# Editing a Helical Minibinder Against the Thioesterase THEM4

The target was the acyl-coenzyme A thioesterase THEM4 from Prevotellaceae. Its site combined strands bearing charged and aromatic side chains with neighboring loops and a largely hydrophobic stretch at the end of the chain.

Target sequence: MKKIKNPWREKGGYDCFGCSPDNPIGLHMEFFEDGDDIVCFWCPQQHYQGWINTMHGGIISTLIDEIAGWTVMRKLQATGVTGKLEVTFKKPVMTTEPQITLRAHIIKQVRNIAVIAVTLEDGQGVICDEGTAIYFMQPEERAREMGFMGCDVEAETFFSM

Starting minibinder, 63 residues: NEEEEAIIARAREALESKSIKELRALIKALQRLLKNAKDKRFRRFIYYVLNKLRRALRKLEAQ

Predicted starting complex, target first:
């Protein structure tokens, strides 16, 4: 499994709520490539609650949306926008969970449309949430105009199995 | 580190064996280890190994 480099780190004005390490109120998500999948390990915190000790469904949805976009950037080398995000909340995710795991992959691509499937599991391996994102990719020229120069992985910095 | 290497070796062996029994045993052992682990890097490592083992177990149980 290899860590995915953040392609926006050197971009002026970059302060993404999902993935910027410098956003003081952000989620600070990091991503790994594991074969066909994109993986995020994430630690809930109490200030992300909706009901007491329960992750806000909007934060769960943001985590799912973010990994879906990173899946497109890494696997398809494209930028774009989420056209539809569908989330099924199967089991509450507690803010007291020590860590959760999101895993995503592309299930379909037709022209400029990608469909990404996402699962979120808790520290016990229970699938708590499932998501489907419909992502509209921009042409390569438009992505370059935004400053996207590609999405690469680090050399092997994580163990391999 | 030696502990992580030993865990990887056990995980590879369990995955290659395709044994439901071995996968379940290792998952339980790693869950117990995780309860007492405080180091953030080591916890992330254990969750990574657990994720791989649990995915393999789900595939085998679906057959």
């Amino acid at each position: 499994m290899k860590k995915i480099k953040n392609p926006w780190r050197e971009k002026g004005g970059y302060d993404c709520f999902g993935c910027s390490p410098d956003n003081p109120i952000g989620l600070h998500m990091e991503f790994f490539e594991d074969g066909d999948d994109i993986v995020c390990f994430w630690c809930p915190q109490q200030h992300y609650q909706g009901w007491i000790n329960t992750m806000h469904g909007g934060i769960i949805s943001t985590l799912i949306d973010e990994i879906a976009g990173w899946t497109v950037m890494r696997k398809l080398q494209a930028t774009g926008v989420t056209g539809k995000l569908e989330v099924t909340f199967k089991k509450p995710v507690m803010t007291t969970e020590p860590q959760i795991t999101l895993r995503a992959h592309i299930i379909k691509q037709v022209r400029n449309i990608a469909v990404i499937a996402v699962t979120l599991e808790d520290g016990q391996g229970v699938i708590c949430d499932e998501g489907t994102a419909i992502y509209f990719m921009q042409p390569e020229e438009r992505a370059r105009e935004m400053g996207f120069m590609g999405c690469d992985v680090e050399a092997e910095t994580f163990f391999s199995m | 580190n030696e502990e992580e290497e030993a865990i990887i070796a056990r995980a590879r062996e369990a995955l290659e064996s395709k044994s439901i029994k071995e996968l379940r045993a290792l998952i339980k052992a790693l869950q117990r280890l995780l309860k007492n682990a405080k180091d953030k890097r080591f916890r992330r490592f254990i969750y990574y190994v657990l994720n791989k083992l649990r995915r393999a177990l789900r595939k085998l149980e679906a057959q």

The effect of each edit was inferred from a predicted complex, so structures and outcomes alike were computed rather than measured.

The starting binder, the first running best, met the target mainly through helix 3. Its Phe45, Tyr48 and Val49 lay against the target's Phe159 or Met161, while its Arg44, Lys52, Arg55 and Arg58 paired with target Glu30, Asp34, Asp37 and Glu121, respectively.

## K52L

The prediction for K52L was that binding went down. Binder Lys52, on helix 3, had formed a salt bridge with target Asp34 and rested against Met161. The mutant could not be placed reliably on the target. Leucine offers hydrocarbon to a methionine but nothing to a carboxylate, so the missing charge was a likely cause.

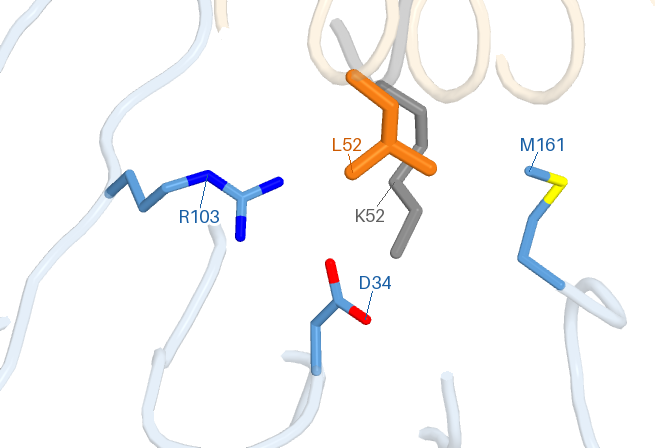
K52L near target Asp34, Arg103 and Met161, with the old side chain gray, the new one orange and target residues blue. Dashes in these pictures mark polar contacts in a single prediction; the description keeps to bonds found in a majority of the models.

## R54H

Mutant R54H behaved as an improved binder in the prediction and became the running best. Binder Arg54, on helix 3, had hydrogen-bonded to the backbone of target Gly123 and Gln124. Histidine gave up those bonds but stayed against Gln124 and Gly125.

Elsewhere, binder Arg41 gained a hydrogen bond to the backbone of target Phe158, binder Arg44 reached target Phe32, and binder Tyr47 traded target Gly123 for Phe41. The compact ring may have let the helix settle better along the site.

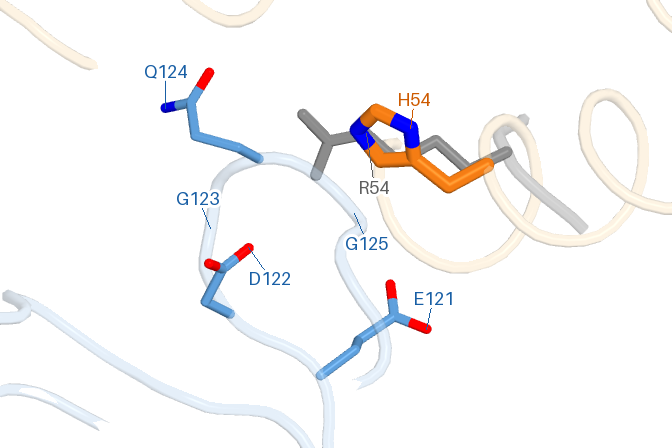
R54H beside the target segment from Glu121 to Gly125.

## R58T

When R58T was modeled, the complex was strongly destabilized, and no dependable arrangement emerged. Binder Arg58, late in helix 3, had paired with target Glu121, hydrogen-bonded to the Gly125 backbone and leaned on Ile127. Short, neutral threonine probably could not replace these interactions.

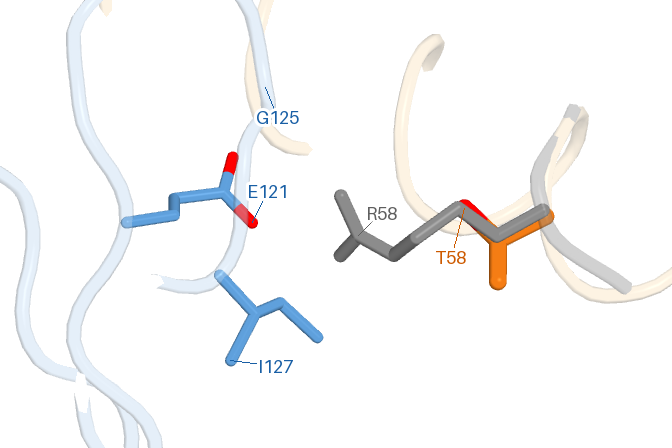
R58T with target Glu121, Gly125 and Ile127.

## A37I

For A37I, predicted binding was essentially flat, and the edit was not kept. Neither alanine nor isoleucine at this binder loop position made lasting contact with the target. Binder Arg41 lost its bond to target Phe158, and binder Tyr47 left target Phe41, at no evident cost.

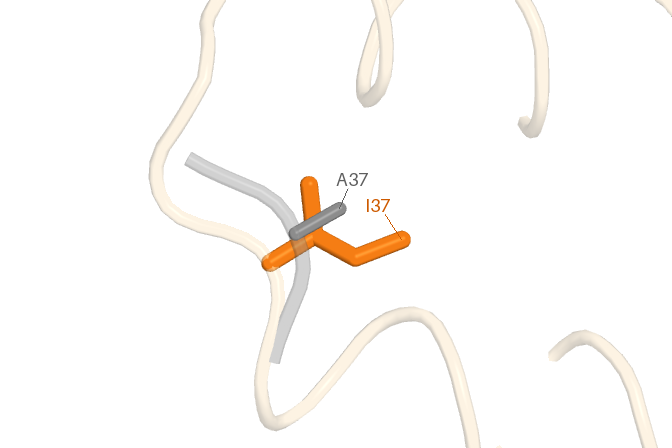
A37I, with no target residue near enough to draw.

## K40H

Mutant K40H was predicted to be a compromised binder. Position 40, on binder helix 3, had no persistent target partner as either lysine or histidine, so the contacts did not explain the decline.

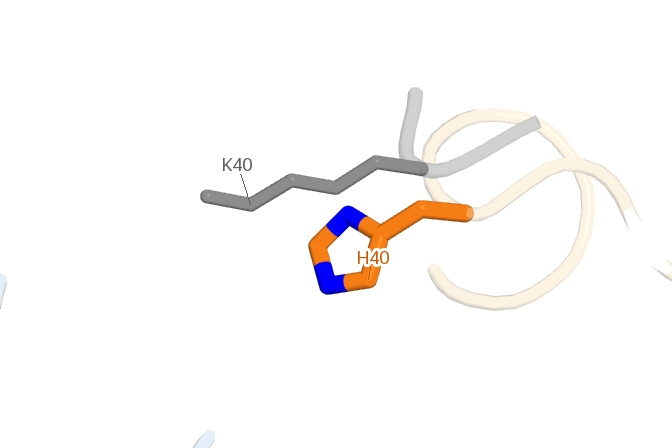
K40H, with no target residue within drawing range.

## Y47W

Modeling Y47W gave a destabilized complex. Binder Tyr47, on helix 3, had sat against target Phe41 and Gln99. Tryptophan kept Gln99 but exchanged Phe41 for Gly123, while binder Arg41 lost its contacts with target Phe158 and Phe159. The larger ring may have disturbed the seating of the helix.

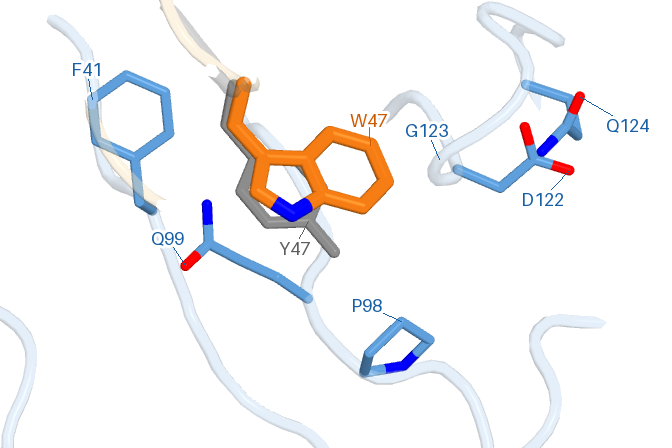
Y47W among target residues including Phe41, Gln99 and Gly123.

## F45Q+A56S

The forecast for F45Q+A56S was a steep fall in binding, with no trustworthy placement. On binder helix 3, Phe45 had touched target Phe159, whereas Ala56 had no regular target contact. Glutamine removed an aromatic surface, and serine favors helices less than alanine does, but neither edit could be blamed alone.

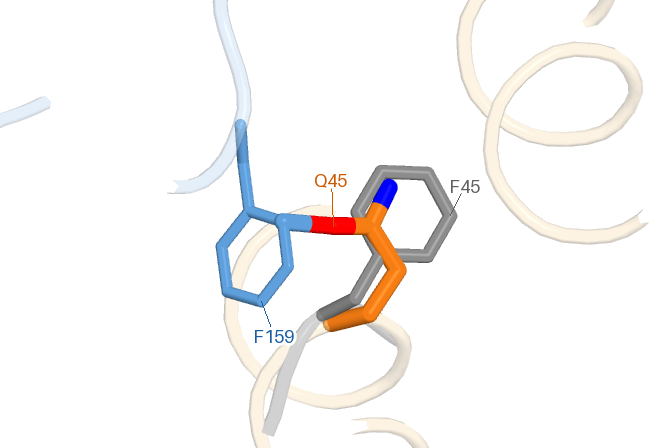
F45Q beside target Phe159.

## Q31N+Y47Q

Mutant Q31N+Y47Q behaved as a severely compromised binder in the prediction, and its position was uncertain. Binder Gln31, on helix 2, had hydrogen-bonded to target Gln124 and the Gly123 backbone, and binder Tyr47 had covered target Phe41 and Gln99. Asparagine's shorter reach, the missing aromatic ring, or both could have been responsible.

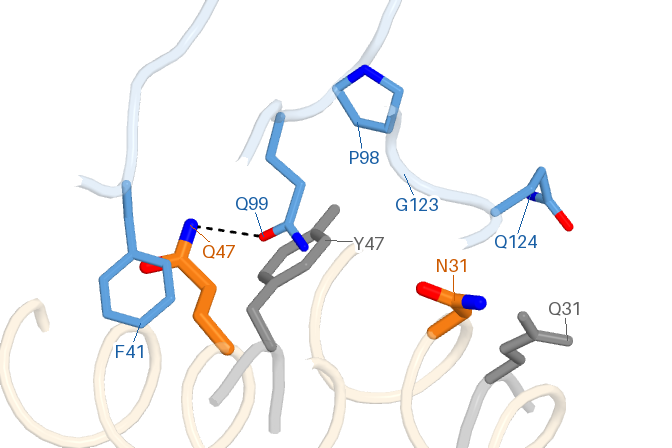
Q31N+Y47Q with target Phe41, Pro98, Gln99, Gly123 and Gln124.

## Y48H

When Y48H was modeled, the complex was greatly destabilized and had no well-defined geometry. Binder Tyr48, central on helix 3, had nestled among target Met1, Phe41, Phe159 and Met161 and hydrogen-bonded to the Met161 backbone. Histidine, smaller and more polar, probably filled this hydrophobic hollow poorly.

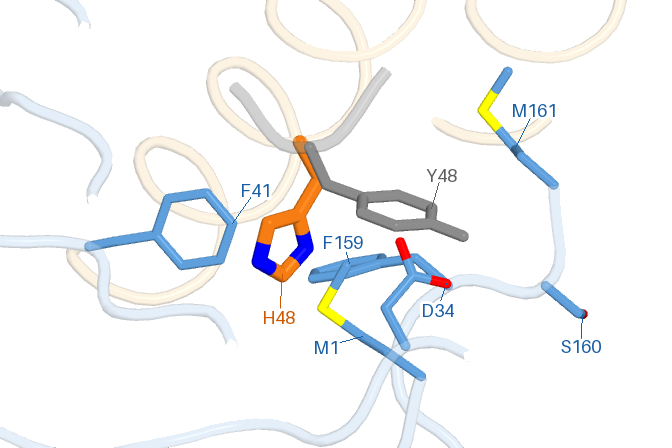
Y48H amid target residues including Met1, Phe41, Phe159 and Met161.

## H54T

For H54T, predicted binding was sharply down, leaving the binder without a credible placement. Binder His54 had lain against target Gln124 and Gly125. Glycine exposes backbone that a flat ring or a long arginine can cover, and short, branched threonine was presumably ill-shaped for that surface.

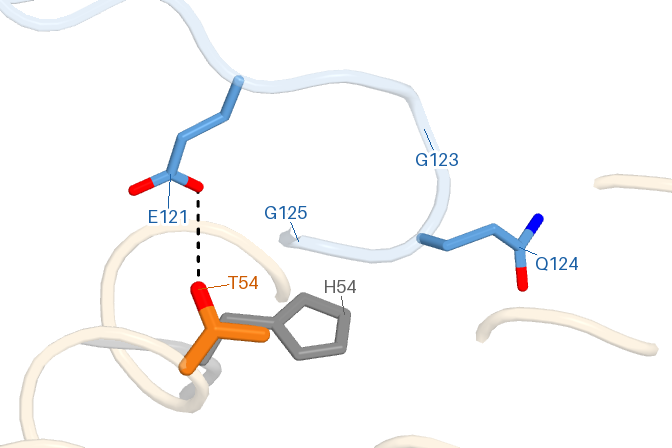
H54T with target Glu121, Gly123, Gln124 and Gly125.

## Y48K+N51K

Mutant Y48K+N51K was computed to be a much poorer binder, with no settled position. The edits replaced binder Tyr48 in its hydrophobic hollow and Asn51, a helical turn away, which had touched target Thr101 and hydrogen-bonded to Arg103 and Glu121. One lysine risked burying a charge and the other risked repelling target Arg103, though their effects could not be separated.

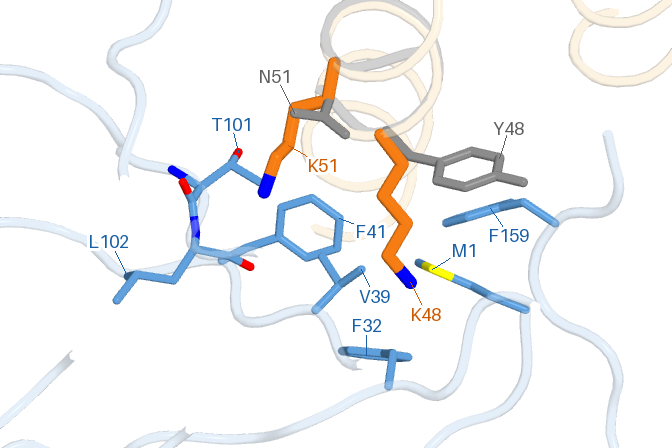
Y48K+N51K laid onto the earlier design's pose, near target residues including Met1, Phe41, Thr101 and Phe159.

## H54N

With H54N, the modeled complex was heavily destabilized and its arrangement unclear. Asparagine can mimic some of histidine's hydrogen bonding but lacks the ring that had met target Gln124 and Gly125. Together with H54T, this suggested that binder position 54 needed reach and packing surface more than polarity.

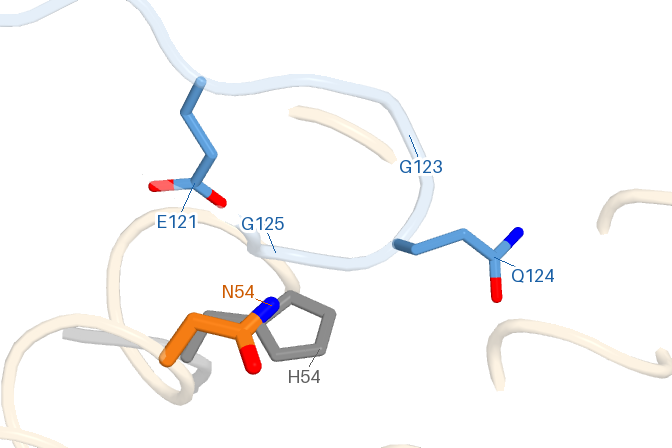
H54N beside target Glu121, Gly123, Gln124 and Gly125.

## E4W+F45I

The prediction for E4W+F45I was that binding went up, and both edits joined R54H in the running best. On binder helix 1, Glu4 had only grazed target Phe159, whereas tryptophan lay against it. Binder Ile45 kept the contact with target Phe159 and added Phe158.

Binder Ile8 and Val49 also reached target Phe159. Binder Arg41 shifted its packing from that ring to target Phe158, and binder Arg44 left target Phe32. Fuller hydrophobic enclosure of the target's terminal stretch plausibly explained the gain, which belonged to the pair.

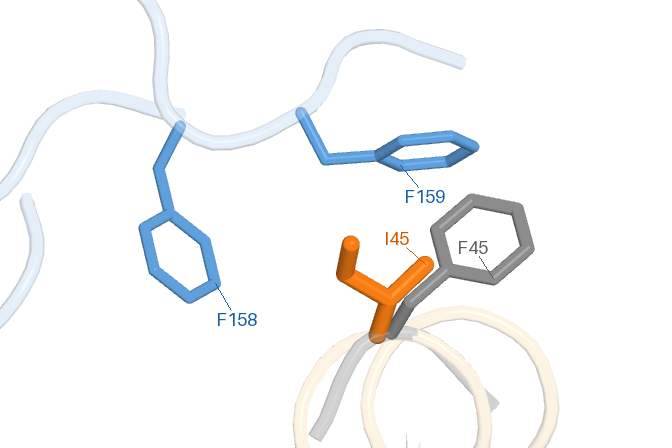
F45I with target Phe158 and Phe159.

## R44K+V49E

Mutant R44K+V49E behaved as a badly compromised binder in the prediction and could not be positioned with certainty. On binder helix 3, Arg44 had paired with target Glu30 and touched Phe158, while binder Val49 had met target Phe159 and Met161. Lysine preserved the charge, so glutamate in hydrophobic surroundings was the likelier problem, although it was not tested alone.

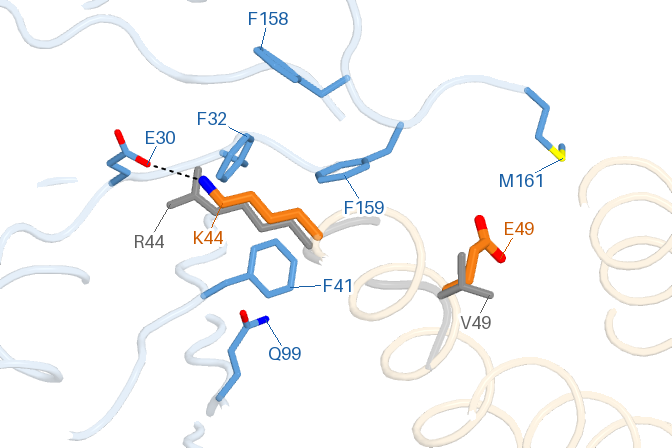
R44K+V49E with target residues including Glu30, Phe158, Phe159 and Met161.

## L15Y+R58P

When L15Y+R58P was modeled, the complex was severely destabilized and lacked a reliable structure. Binder Leu15, on helix 1, had only brushed target Met161, and tyrosine added bulk there. Proline removed the binder arginine that had engaged target Glu121, Gly125 and Ile127, and may also have distorted helix 3. The result agreed with R58T, but the share owed to L15Y was unknown.

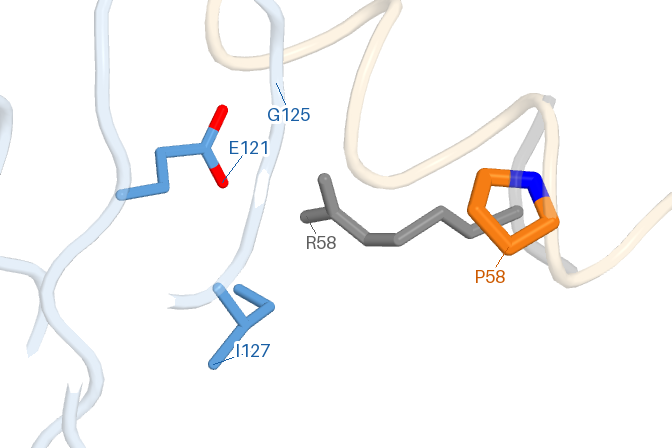
R58P laid onto the earlier design's pose, with target Glu121, Gly125 and Ile127.

## R44I+I45Q

For R44I+I45Q, predicted binding was up, and the mutant became the running best. Binder Ile44 gave up arginine's salt bridge to target Glu30, but kept Phe158 and added Phe32 and Phe41, an aromatic cluster suited to a hydrophobic side chain. Binder Lys40 took over the pairing with target Glu30.

Binder Gln45 retained target Phe159 but not Phe158, and binder Arg12 lost its hydrogen bond to the backbone of target Ser160. Better packing at position 44 may have outweighed these losses, although neither edit was isolated. Gln45 had also appeared in the much poorer F45Q+A56S, so that result had not ruled out glutamine in other company.

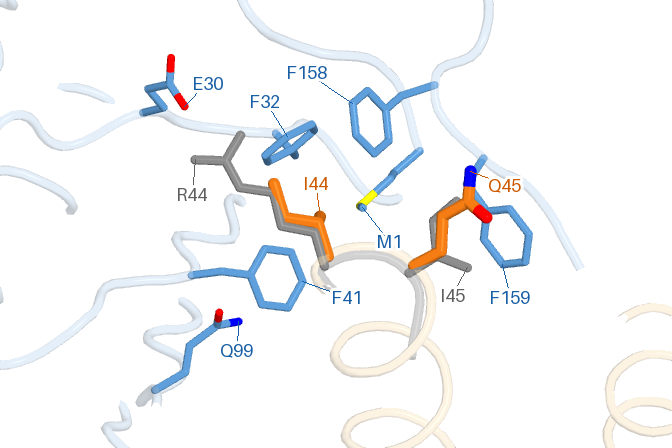
R44I+I45Q with target residues including Glu30, Phe32, Phe41, Phe158 and Phe159.

## E4W+R44I+F45Q+R54H

The best design overall carried these four edits relative to the start. It was predicted to bind far better than the starting design, and its interface was modeled with confidence.

Final sequence: NEEWEAIIARAREALESKSIKELRALIKALQRLLKNAKDKRFRIQIYYVLNKLHRALRKLEAQ

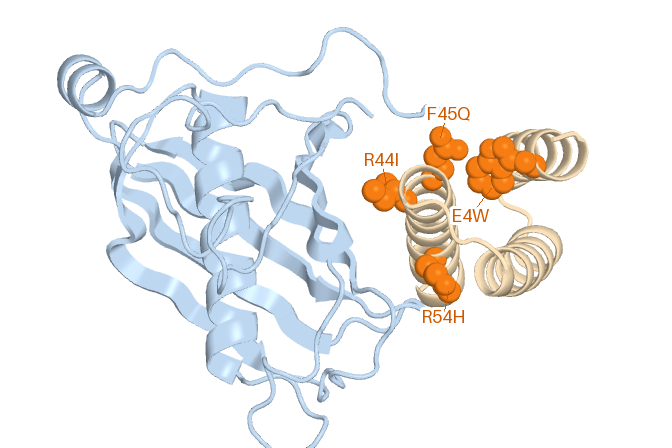
The whole final complex, with the target pale blue, the binder pale orange and side chains that differ from the start as orange spheres.

## What the target wanted from a binder

The predictions favored a hydrophobic center, with binder Ile44, Tyr47, Tyr48 and Val49 against the target's phenylalanines and methionines, and binder Trp4 and Ile8 covering target Phe159. Binder position 45 accommodated phenylalanine, isoleucine or glutamine, depending on the accompanying edits.

Around that center, the favored design placed binder Lys40, Lys52, Arg55 and Arg58 opposite target Glu30, Asp34, Asp37 and Glu121. Binder Gln31 and Asn51 supplied hydrogen bonds, and histidine was the best residue tried at position 54, against target Gln124 and Gly125.

Single edits to the binder argued against removing the positive side chains at 40, 52 or 58, placing small polar residues at 54, enlarging Tyr47 to tryptophan, or replacing Tyr48 with histidine. Less certainly, because the edits came in pairs, the predictions also disfavored charges at 48, 49 or 51 and proline within helix 3.